Shaping a nanobody to a halobacterial sulfur transfer protein

The target is a sulfur transfer protein of thiamine biosynthesis from Halobacteria, possibly just one domain of it.

Target sequence: MRVTVDVKGETTHEIDLEELGTAGGSGGRSEPTYADLLGAVDLSPHEVSVLVDGRPVPEDQPVDSDEVTVLRLIKGGAA

Starting nanobody: QVQLVESGGGLVQAGGSLRLSCAASGSTSSIDFMGWYRQAPGKERELVAAIFPRVGVTYYADSVKGRFTISRDNAKNTVYLQMNSLKPEDTAVYYCAAWTRLTNVMYWGQGTQVTVSS

The predicted pose of the binder on its target:
């Protein structure tokens, strides 16, 4: 499954979950989470919030959508 | 165990202003996200504005950016949506929502009607 990751106000990425799960495997048992998806685009879960269908999701939840919006939570960066 | 009550909706002329309020009660100390959503007849509910209370970061949909402002009262668990330069296309039921990361639960208010006449 390909996931579109829209980093709001920056860029859009296309991530292939099958390759991400294989390449990033933590013992080969876990399905990729939103945290793993963020890692693929060099973002820390501590610096962003993930929205799916306009709603926030926990970053440790397995990816269950092919469209994801990422908002940066760096207050000073918005100046 | 979070309850949300919206108020401030009504009828206003195009170009006018309204301020919506959302009072949160119950287990409010762990709210990580509060947002205003709207749903016009025949359309899907859409996120309009949000605030992350702990860090103070805000978000706006492109359709309302520059016209609407979300804010939070320091002393209360109340979130406001200041709506300026209102247009007929802003007519909708506006819902307040709150989310807690710990429980991964989204709480919704009952909604308040905003009607903008030309």
């Amino acid at each position: 499954m390909r996931v579109t990751v829209d980093v709001k106000g920056e860029t859009t990425h296309e991530i292939d979950l099958e390759e991400l799960g294989t390449a990033g495997g933590s013992g080969g048992r876990s399905e990729p989470t939103y945290a793993d998806l963020l890692g693929a685009v060099d973002l820390s879960p501590h610096e962003v919030s993930v929205l799916v269908d306009g709603r926030p999701v926990p970053e440790d939840q397995p990816v269950d959508s092919d469209e994801v919006t990422v908002l940066r939570l760096i207050k000073g960066g918005a100046a | 165990q979070v309850q949300l009550v919206e108020s401030g909706g009504g009828l206003v002329q195009a170009g006018g202003s309204l301020r919506l309020s959302c009072a949160a009660s119950g287990s409010t100390s762990s709210i990580d996200f509060m947002g205003w959503y709207r749903q016009a007849p025949g359309k899907e509910r859409e996120l309009v504005a949000a605030i992350f209370p702990r860090v103070g970061v805000t978000y706006y949909a492109d359709s309302v950016k520059g016209r609407f402002t979300i804010s939070r009262d320091n002393a209360k668990n109340t979130v406001y949506l200041q709506m300026n330069s209102l247009k007929p296309e802003d007519t909708a039921v506006y819902y307040c929502a709150a989310w807690t990361r710990l429980t991964n639960v989204m709480y919704w208010g009952q909604g308040t009607q905003v009607t903008v006449s030309s």

The site spans target strand residues V48, S49, L51, T69, L71 and R72, helical P45 and H46, and loop residues K8, G54 to P56, E59 and L73 to K75. All structures and binding effects here are computed predictions, not laboratory measurements.

Numbering is sequential along each chain, not by an antibody scheme. Residues are the binder's unless marked as the target's. Positions 32 and 33 lie in CDR1, 52 to 59 in CDR2, and 99 to 106 in CDR3. Each trial modifies and is compared with the running best, initially the starting nanobody. Only improvements carry forward.

Problem 1. V55 grazes target L73 and K75, V57 packs against both, and W99 covers target P56, V57 and P58. What does V55→W + V57→M + W99→M do?

Solution. It is predicted to be severely damaging. No reliable pose emerges, so the cause cannot be traced.

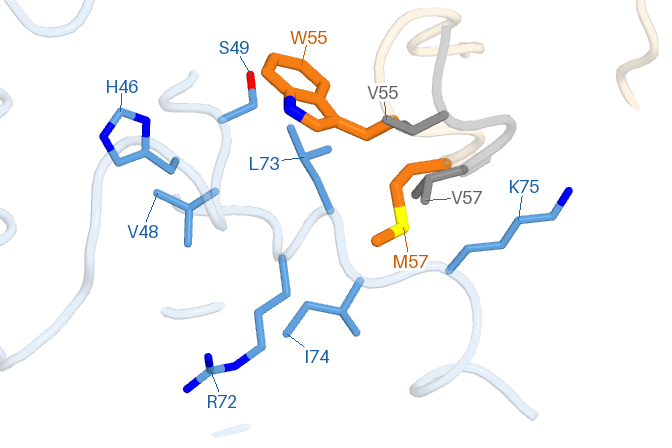
V57→M and V55→W on the earlier pose near target L73 and K75, with old side chains gray, new ones orange and target residues blue. The close-ups each come from a single predicted structure, whose polar contacts are dashed; the description keeps to bonds found in a majority of the models.

Problem 2. D32 has no steady target contact. How does D32→S fare?

Solution. The substitution is predicted to be harmless, but is not kept. Serine makes no steady contact either, which probably explains the unchanged outcome.

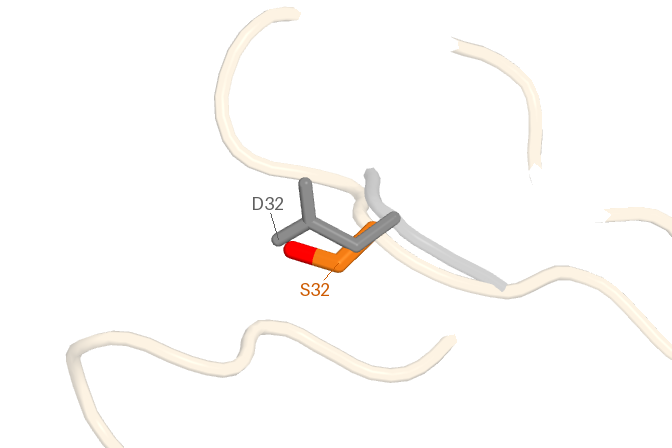
D32→S, with no target residue close enough to draw.

Problem 3. F33 rests on target P56, V57 on target L73 and K75, and Y59 on target L71. What follows from F33→L + V57→Q + Y59→I?

Solution. The set is predicted to be very harmful, leaving no trustworthy pose. Losing two aromatic rings may remove too much packing surface.

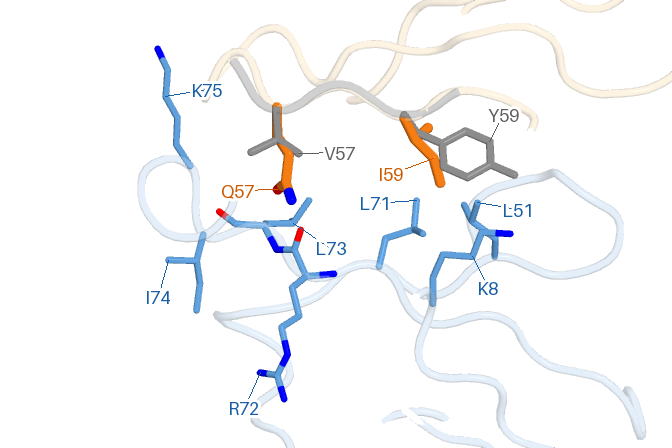
V57→Q and Y59→I on the earlier pose near target L71 and L73.

Problem 4. F52 touches target S49, L71 and L73, W99 covers target P56 to P58, and R101 pairs with target E59. What about F52→V + W99→Y + R101→K?

Solution. This is predicted to be advantageous and becomes the running best. The pose shifts. V52 keeps target L71 and L73, and Y99 keeps target P56. K101 retains the salt bridge, packs on target V48 and L73, and hydrogen-bonds to the backbone of target P45 and V48.

F33 gains target S49 and L51 and D32 reaches target L73, while Y59, N104 and M106 each lose a contact. Smaller side chains may permit a closer fit, though no single substitution can be credited.

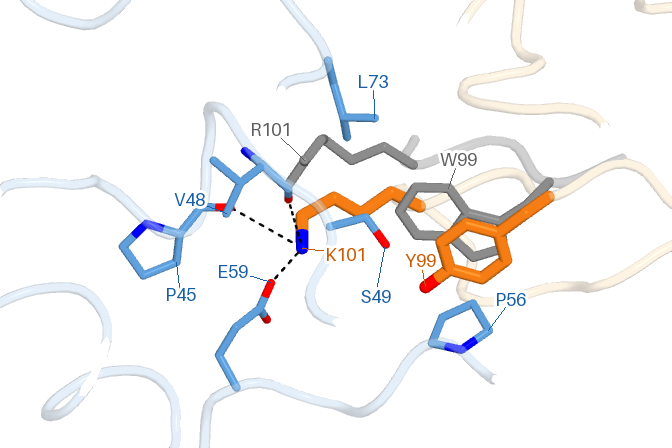
R101→K and W99→Y near target P45, V48, P56 and E59, with the old binder on the new pose.

Problem 5. V52 sits against target L71 and L73. What happens with V52→L?

Solution. This lone substitution is predicted to be severely harmful. Leucine touches the same residues, but F33 loses target S49 and L51. The longer side chain probably keeps F33 from settling there.

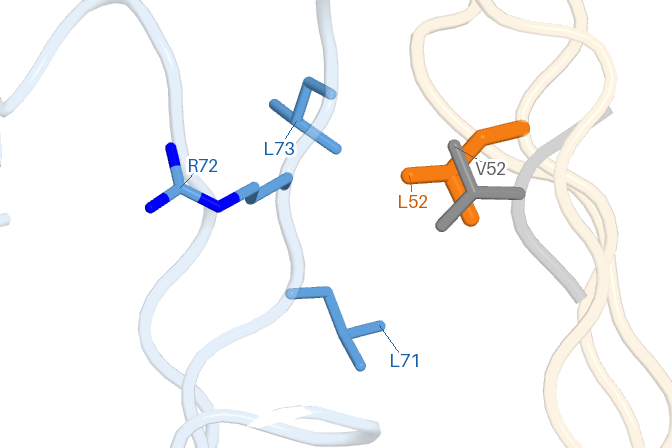
V52→L beside target L71 and L73.

Problem 6. Y59 now lies against target K8 and T69. What is the effect of Y59→E?

Solution. It is predicted to be helpful and joins the running best. Glutamate keeps both contacts and adds a salt bridge to target K8. That charge pairing, which tyrosine cannot offer, likely explains the gain.

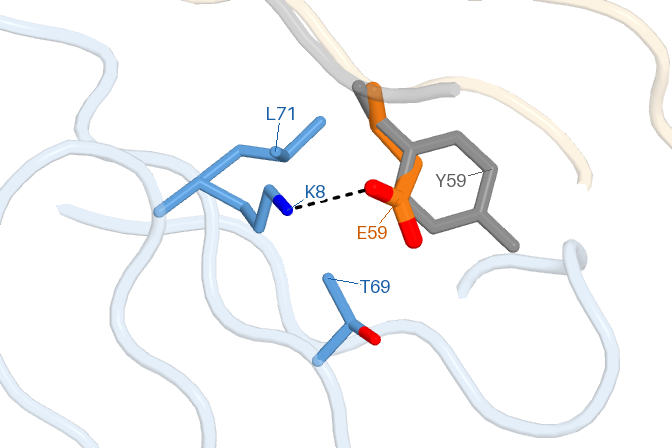
Y59→E beside target K8 and T69.

Problem 7. F33 spans target S49, L51, P56 and L71, T58 brushes target K8, and Y99 meets target P56. How does F33→W + T58→V + Y99→R fare?

Solution. The combination is predicted to be highly damaging, with no dependable pose. Extra bulk and a new charge around target P56 are possible causes.

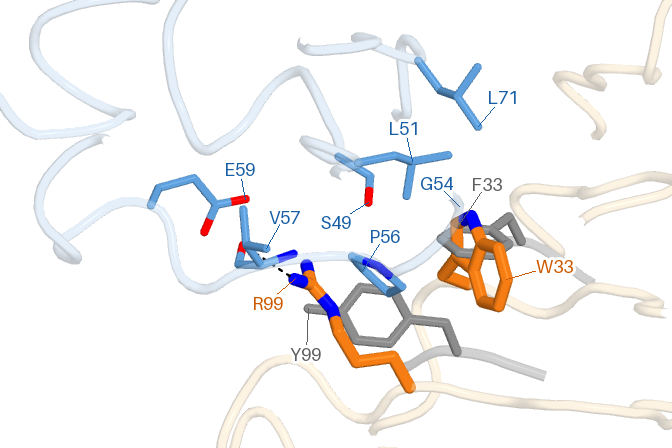
F33→W and Y99→R near target L51 and P56.

Problem 8. F33 and Y99 share target P56, and V57 contacts target K8. What does F33→Y + V57→I + Y99→F do?

Solution. Although conservative, it is predicted to be harmful. I57 and F99 keep their partners, but Y33 loses target P56 and L71, and K101 loses packing on target V48. The added hydroxyl at 33 may suit this largely nonpolar patch poorly.

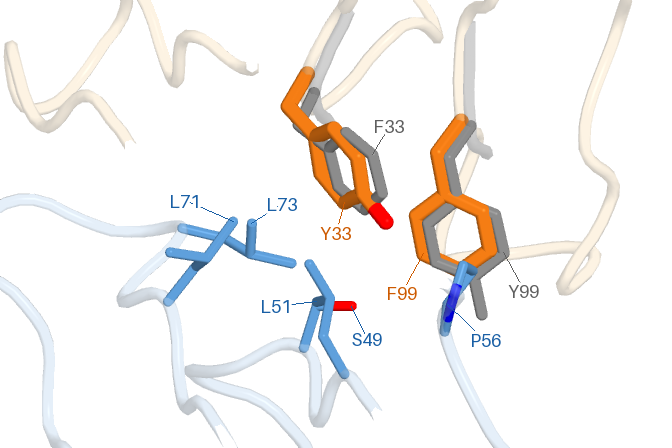
F33→Y and Y99→F near target L51, P56 and L71.

Problem 9. R54 skims target L73 and K75, E59 pairs with target K8, and K101 engages target P45, V48, E59 and L73. What comes of R54→Y + E59→T + K101→F?

Solution. The trial is predicted to be damaging. T59 packs on target K8 and L71, Y54 and F101 find no steady partner, and V55 loses target L73. Removing both salt bridges and the lysine's hydrogen bonds is the likely cost.

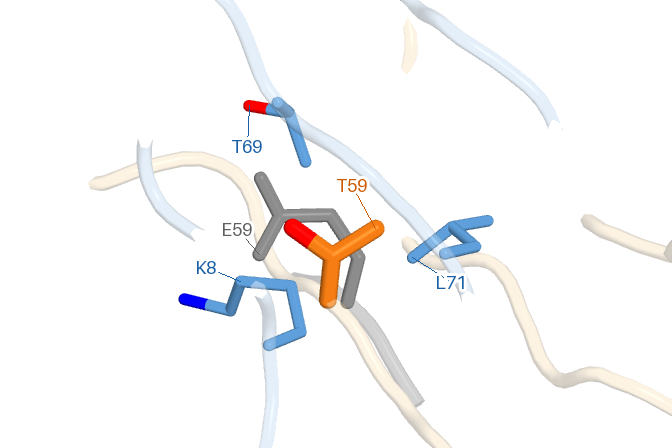
E59→T beside target K8, T69 and L71.

Problem 10. V55 lies along target L73, I74 and K75, V57 touches target K8, and K101 bonds to target P45, V48 and E59. What about V55→Q + V57→Q + K101→R?

Solution. This is predicted to be very damaging, and no credible pose forms. Glutamine may replace valine's nonpolar packing badly, or arginine may not fit where lysine does.

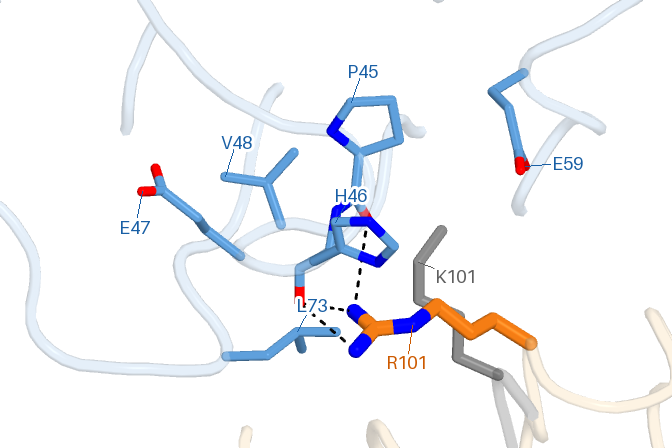
K101→R near target P45, V48 and E59.

Problem 11. D32 touches target L73, V52 meets target L71 and L73, and E59 pairs with target K8. What follows from D32→E + V52→F + E59→Y?

Solution. It is predicted to be severely harmful. The pose shifts and several starting contacts return, including F52 on target S49 and Y59 on target L71. E32 has no steady partner, the bridge to target K8 disappears, and F33 loses target S49, L51 and L71. Bulk at 52 again appears to displace F33.

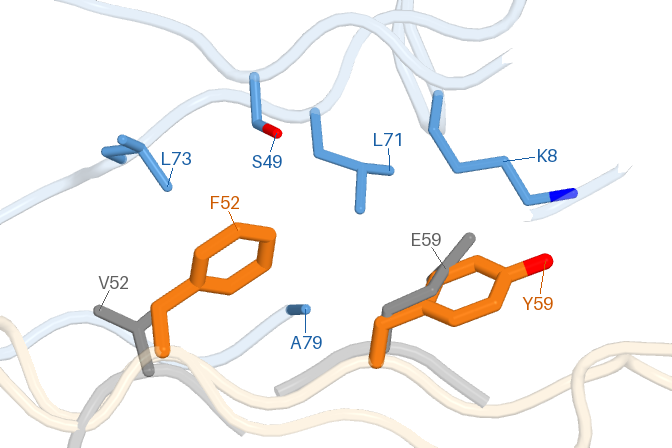
E59→Y and V52→F near target K8, S49 and L71, with the old binder on the new pose.

Problem 12. D32 contacts target L73, F33 the patch around target L51, and V57 target K8. How does D32→Y + F33→N + V57→Q fare?

Solution. The set is predicted to be highly damaging. Its pose is too uncertain to read, though asparagine plausibly cannot replace the ring's packing.

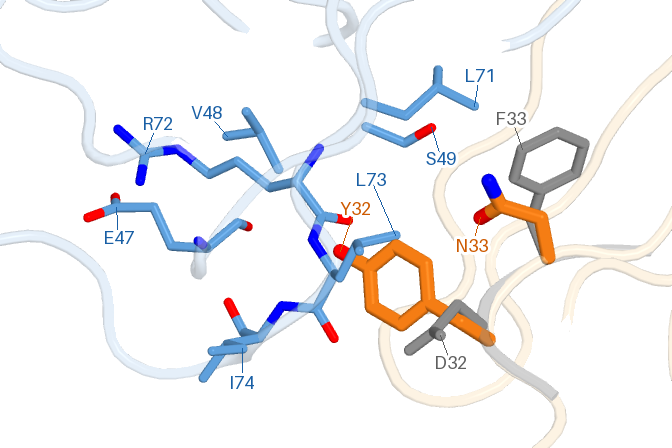
F33→N and D32→Y on the earlier pose near target S49 and L73.

Problem 13. D32 rests on target L73, while L102 and V105 have no steady contacts. What does D32→S + L102→S + V105→R do?

Solution. It is predicted to be advantageous, and all three enter the running best. S32 still touches target L73, and S102 and R105 have no steady partners, so contacts do not explain the gain. D32→S alone was neutral, but in the starting pose.

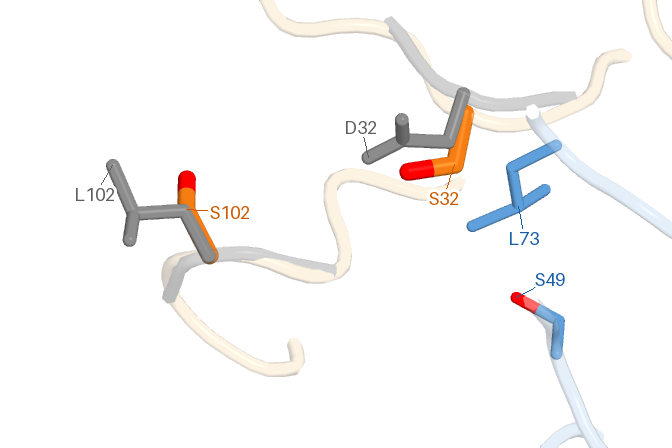
D32→S and L102→S, with target S49 and L73.

Problem 14. F33 covers its patch and R54 grazes target L73 and K75, while E59 pairs with target K8 and now hydrogen-bonds to target T69. What about F33→T + R54→N + E59→I?

Solution. The combination is predicted to be harmful. N54 gains a hydrogen bond to the backbone of target L73, but T33 only brushes the target, and I59 packs on target K8 and L71 without polar bonds. The losses probably outweigh the new bond.

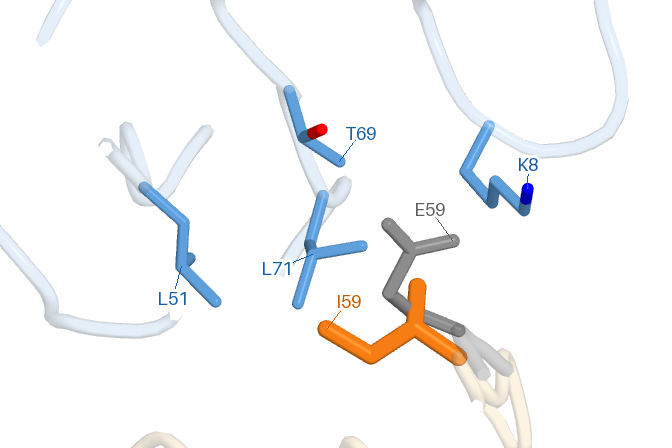
E59→I beside target K8, T69 and L71.

Problem 15. V55 packs on target L73 to K75, V57 on target K8 and L71, and T58 skims target K8. What comes of V55→D + V57→Y + T58→Q?

Solution. This is predicted to be very harmful. D55 keeps only target K75, and Q58 has no steady contact. Y57 hydrogen-bonds to the backbone of target G9, but both it and V52 are off target L71. Lost packing on the target's leucines likely dominates.

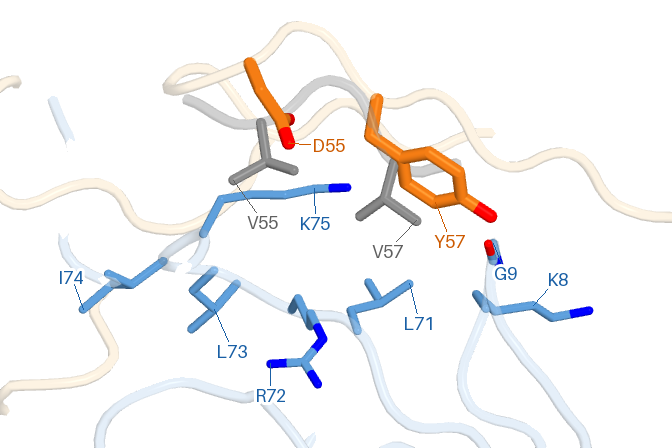
V57→Y and V55→D near target G9, L71 and K75.

Problem 16. R54 skims target L73 and K75, V55 packs on target L73 to K75, and V57 on target K8 and L71. How does R54→W + V55→Y + V57→W fare?

Solution. It is predicted to be severely damaging. W54 reaches target I74 and K75, Y55 target R72 and I74, and W57 target G9. None packs on target L71 or L73, suggesting these rings are too large to nestle there.

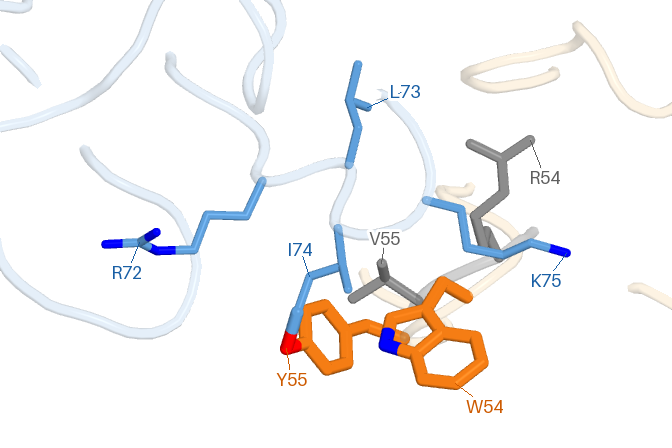
V55→Y and R54→W along target R72 to K75.

Problem 17. R54 grazes target L73 and K75, T58 grazes target K8, and Y99 rests on target P56. What does R54→N + T58→K + Y99→M do?

Solution. The trial is predicted to be highly harmful and yields no reliable pose. Target P56 may favor an aromatic partner, and K58 could repel target K8.

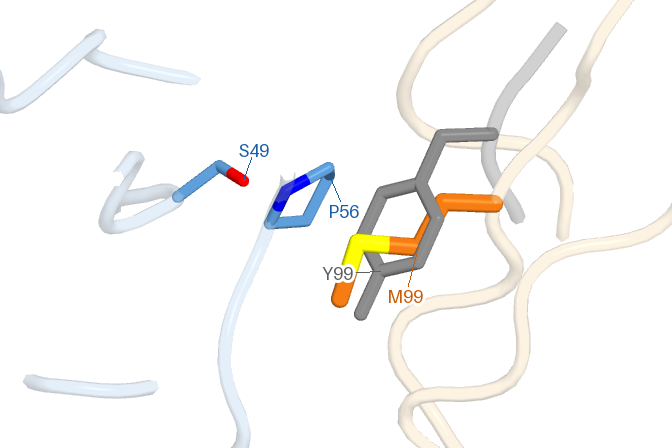
Y99→M near target S49 and P56.

Problem 18. F33 spans target S49, L51, P56 and L71, R54 skims target L73 and K75, and V57 meets target K8 and L71. What follows from F33→T + R54→M + V57→M?

Solution. It is predicted to be damaging. M57 keeps both partners, but T33 and M54 only brush the target. As in trial 14, the missing ring is the likeliest cause.

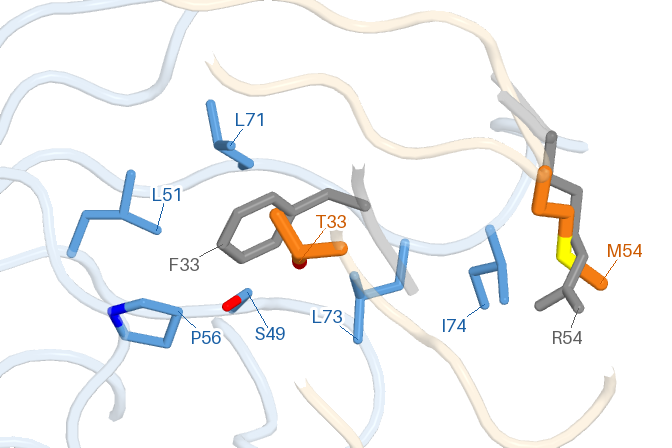
F33→T and R54→M near target S49, L51 and L73.

The best design comes from trial 13 and carries D32→S + F52→V + Y59→E + W99→Y + R101→K + L102→S + V105→R. It is predicted to be strongly advantageous over the start, with a confidently modelled interface.

Final sequence: QVQLVESGGGLVQAGGSLRLSCAASGSTSSISFMGWYRQAPGKERELVAAIVPRVGVTEYADSVKGRFTISRDNAKNTVYLQMNSLKPEDTAVYYCAAYTKSTNRMYWGQGTQVTVSS

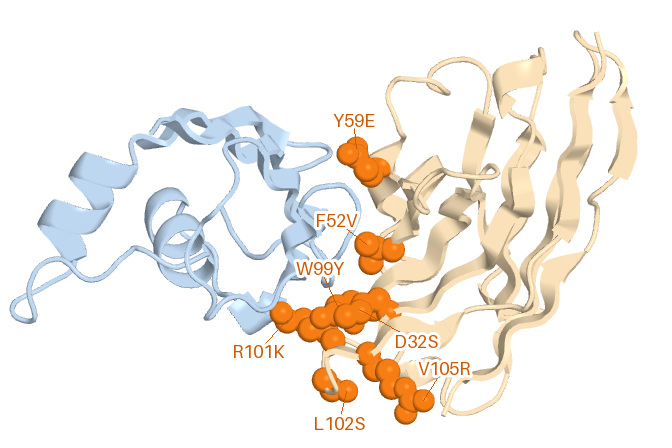
The final complex, with the target pale blue, the binder pale orange and substituted side chains as orange spheres.

The predictions favor a nonpolar center flanked by charge pairs. F33 covers target S49, L51, P56 and L71, compact valines at 52, 55 and 57 line the stretch from target L71 to K75, and aromatic Y99 meets target P56. E59 supplies an acid for target K8, while K101 supplies an amine for target E59 and nearby backbone. Framework Y37, L47 and W108 support the interface at target G54 and R55.

The predictions discourage enlarging V52, replacing F33, putting bulky rings or polar groups at 55 and 57, and giving up either salt bridge. Only the preferences at 52 and 59 rest on single substitutions; the others are inferred from combinations.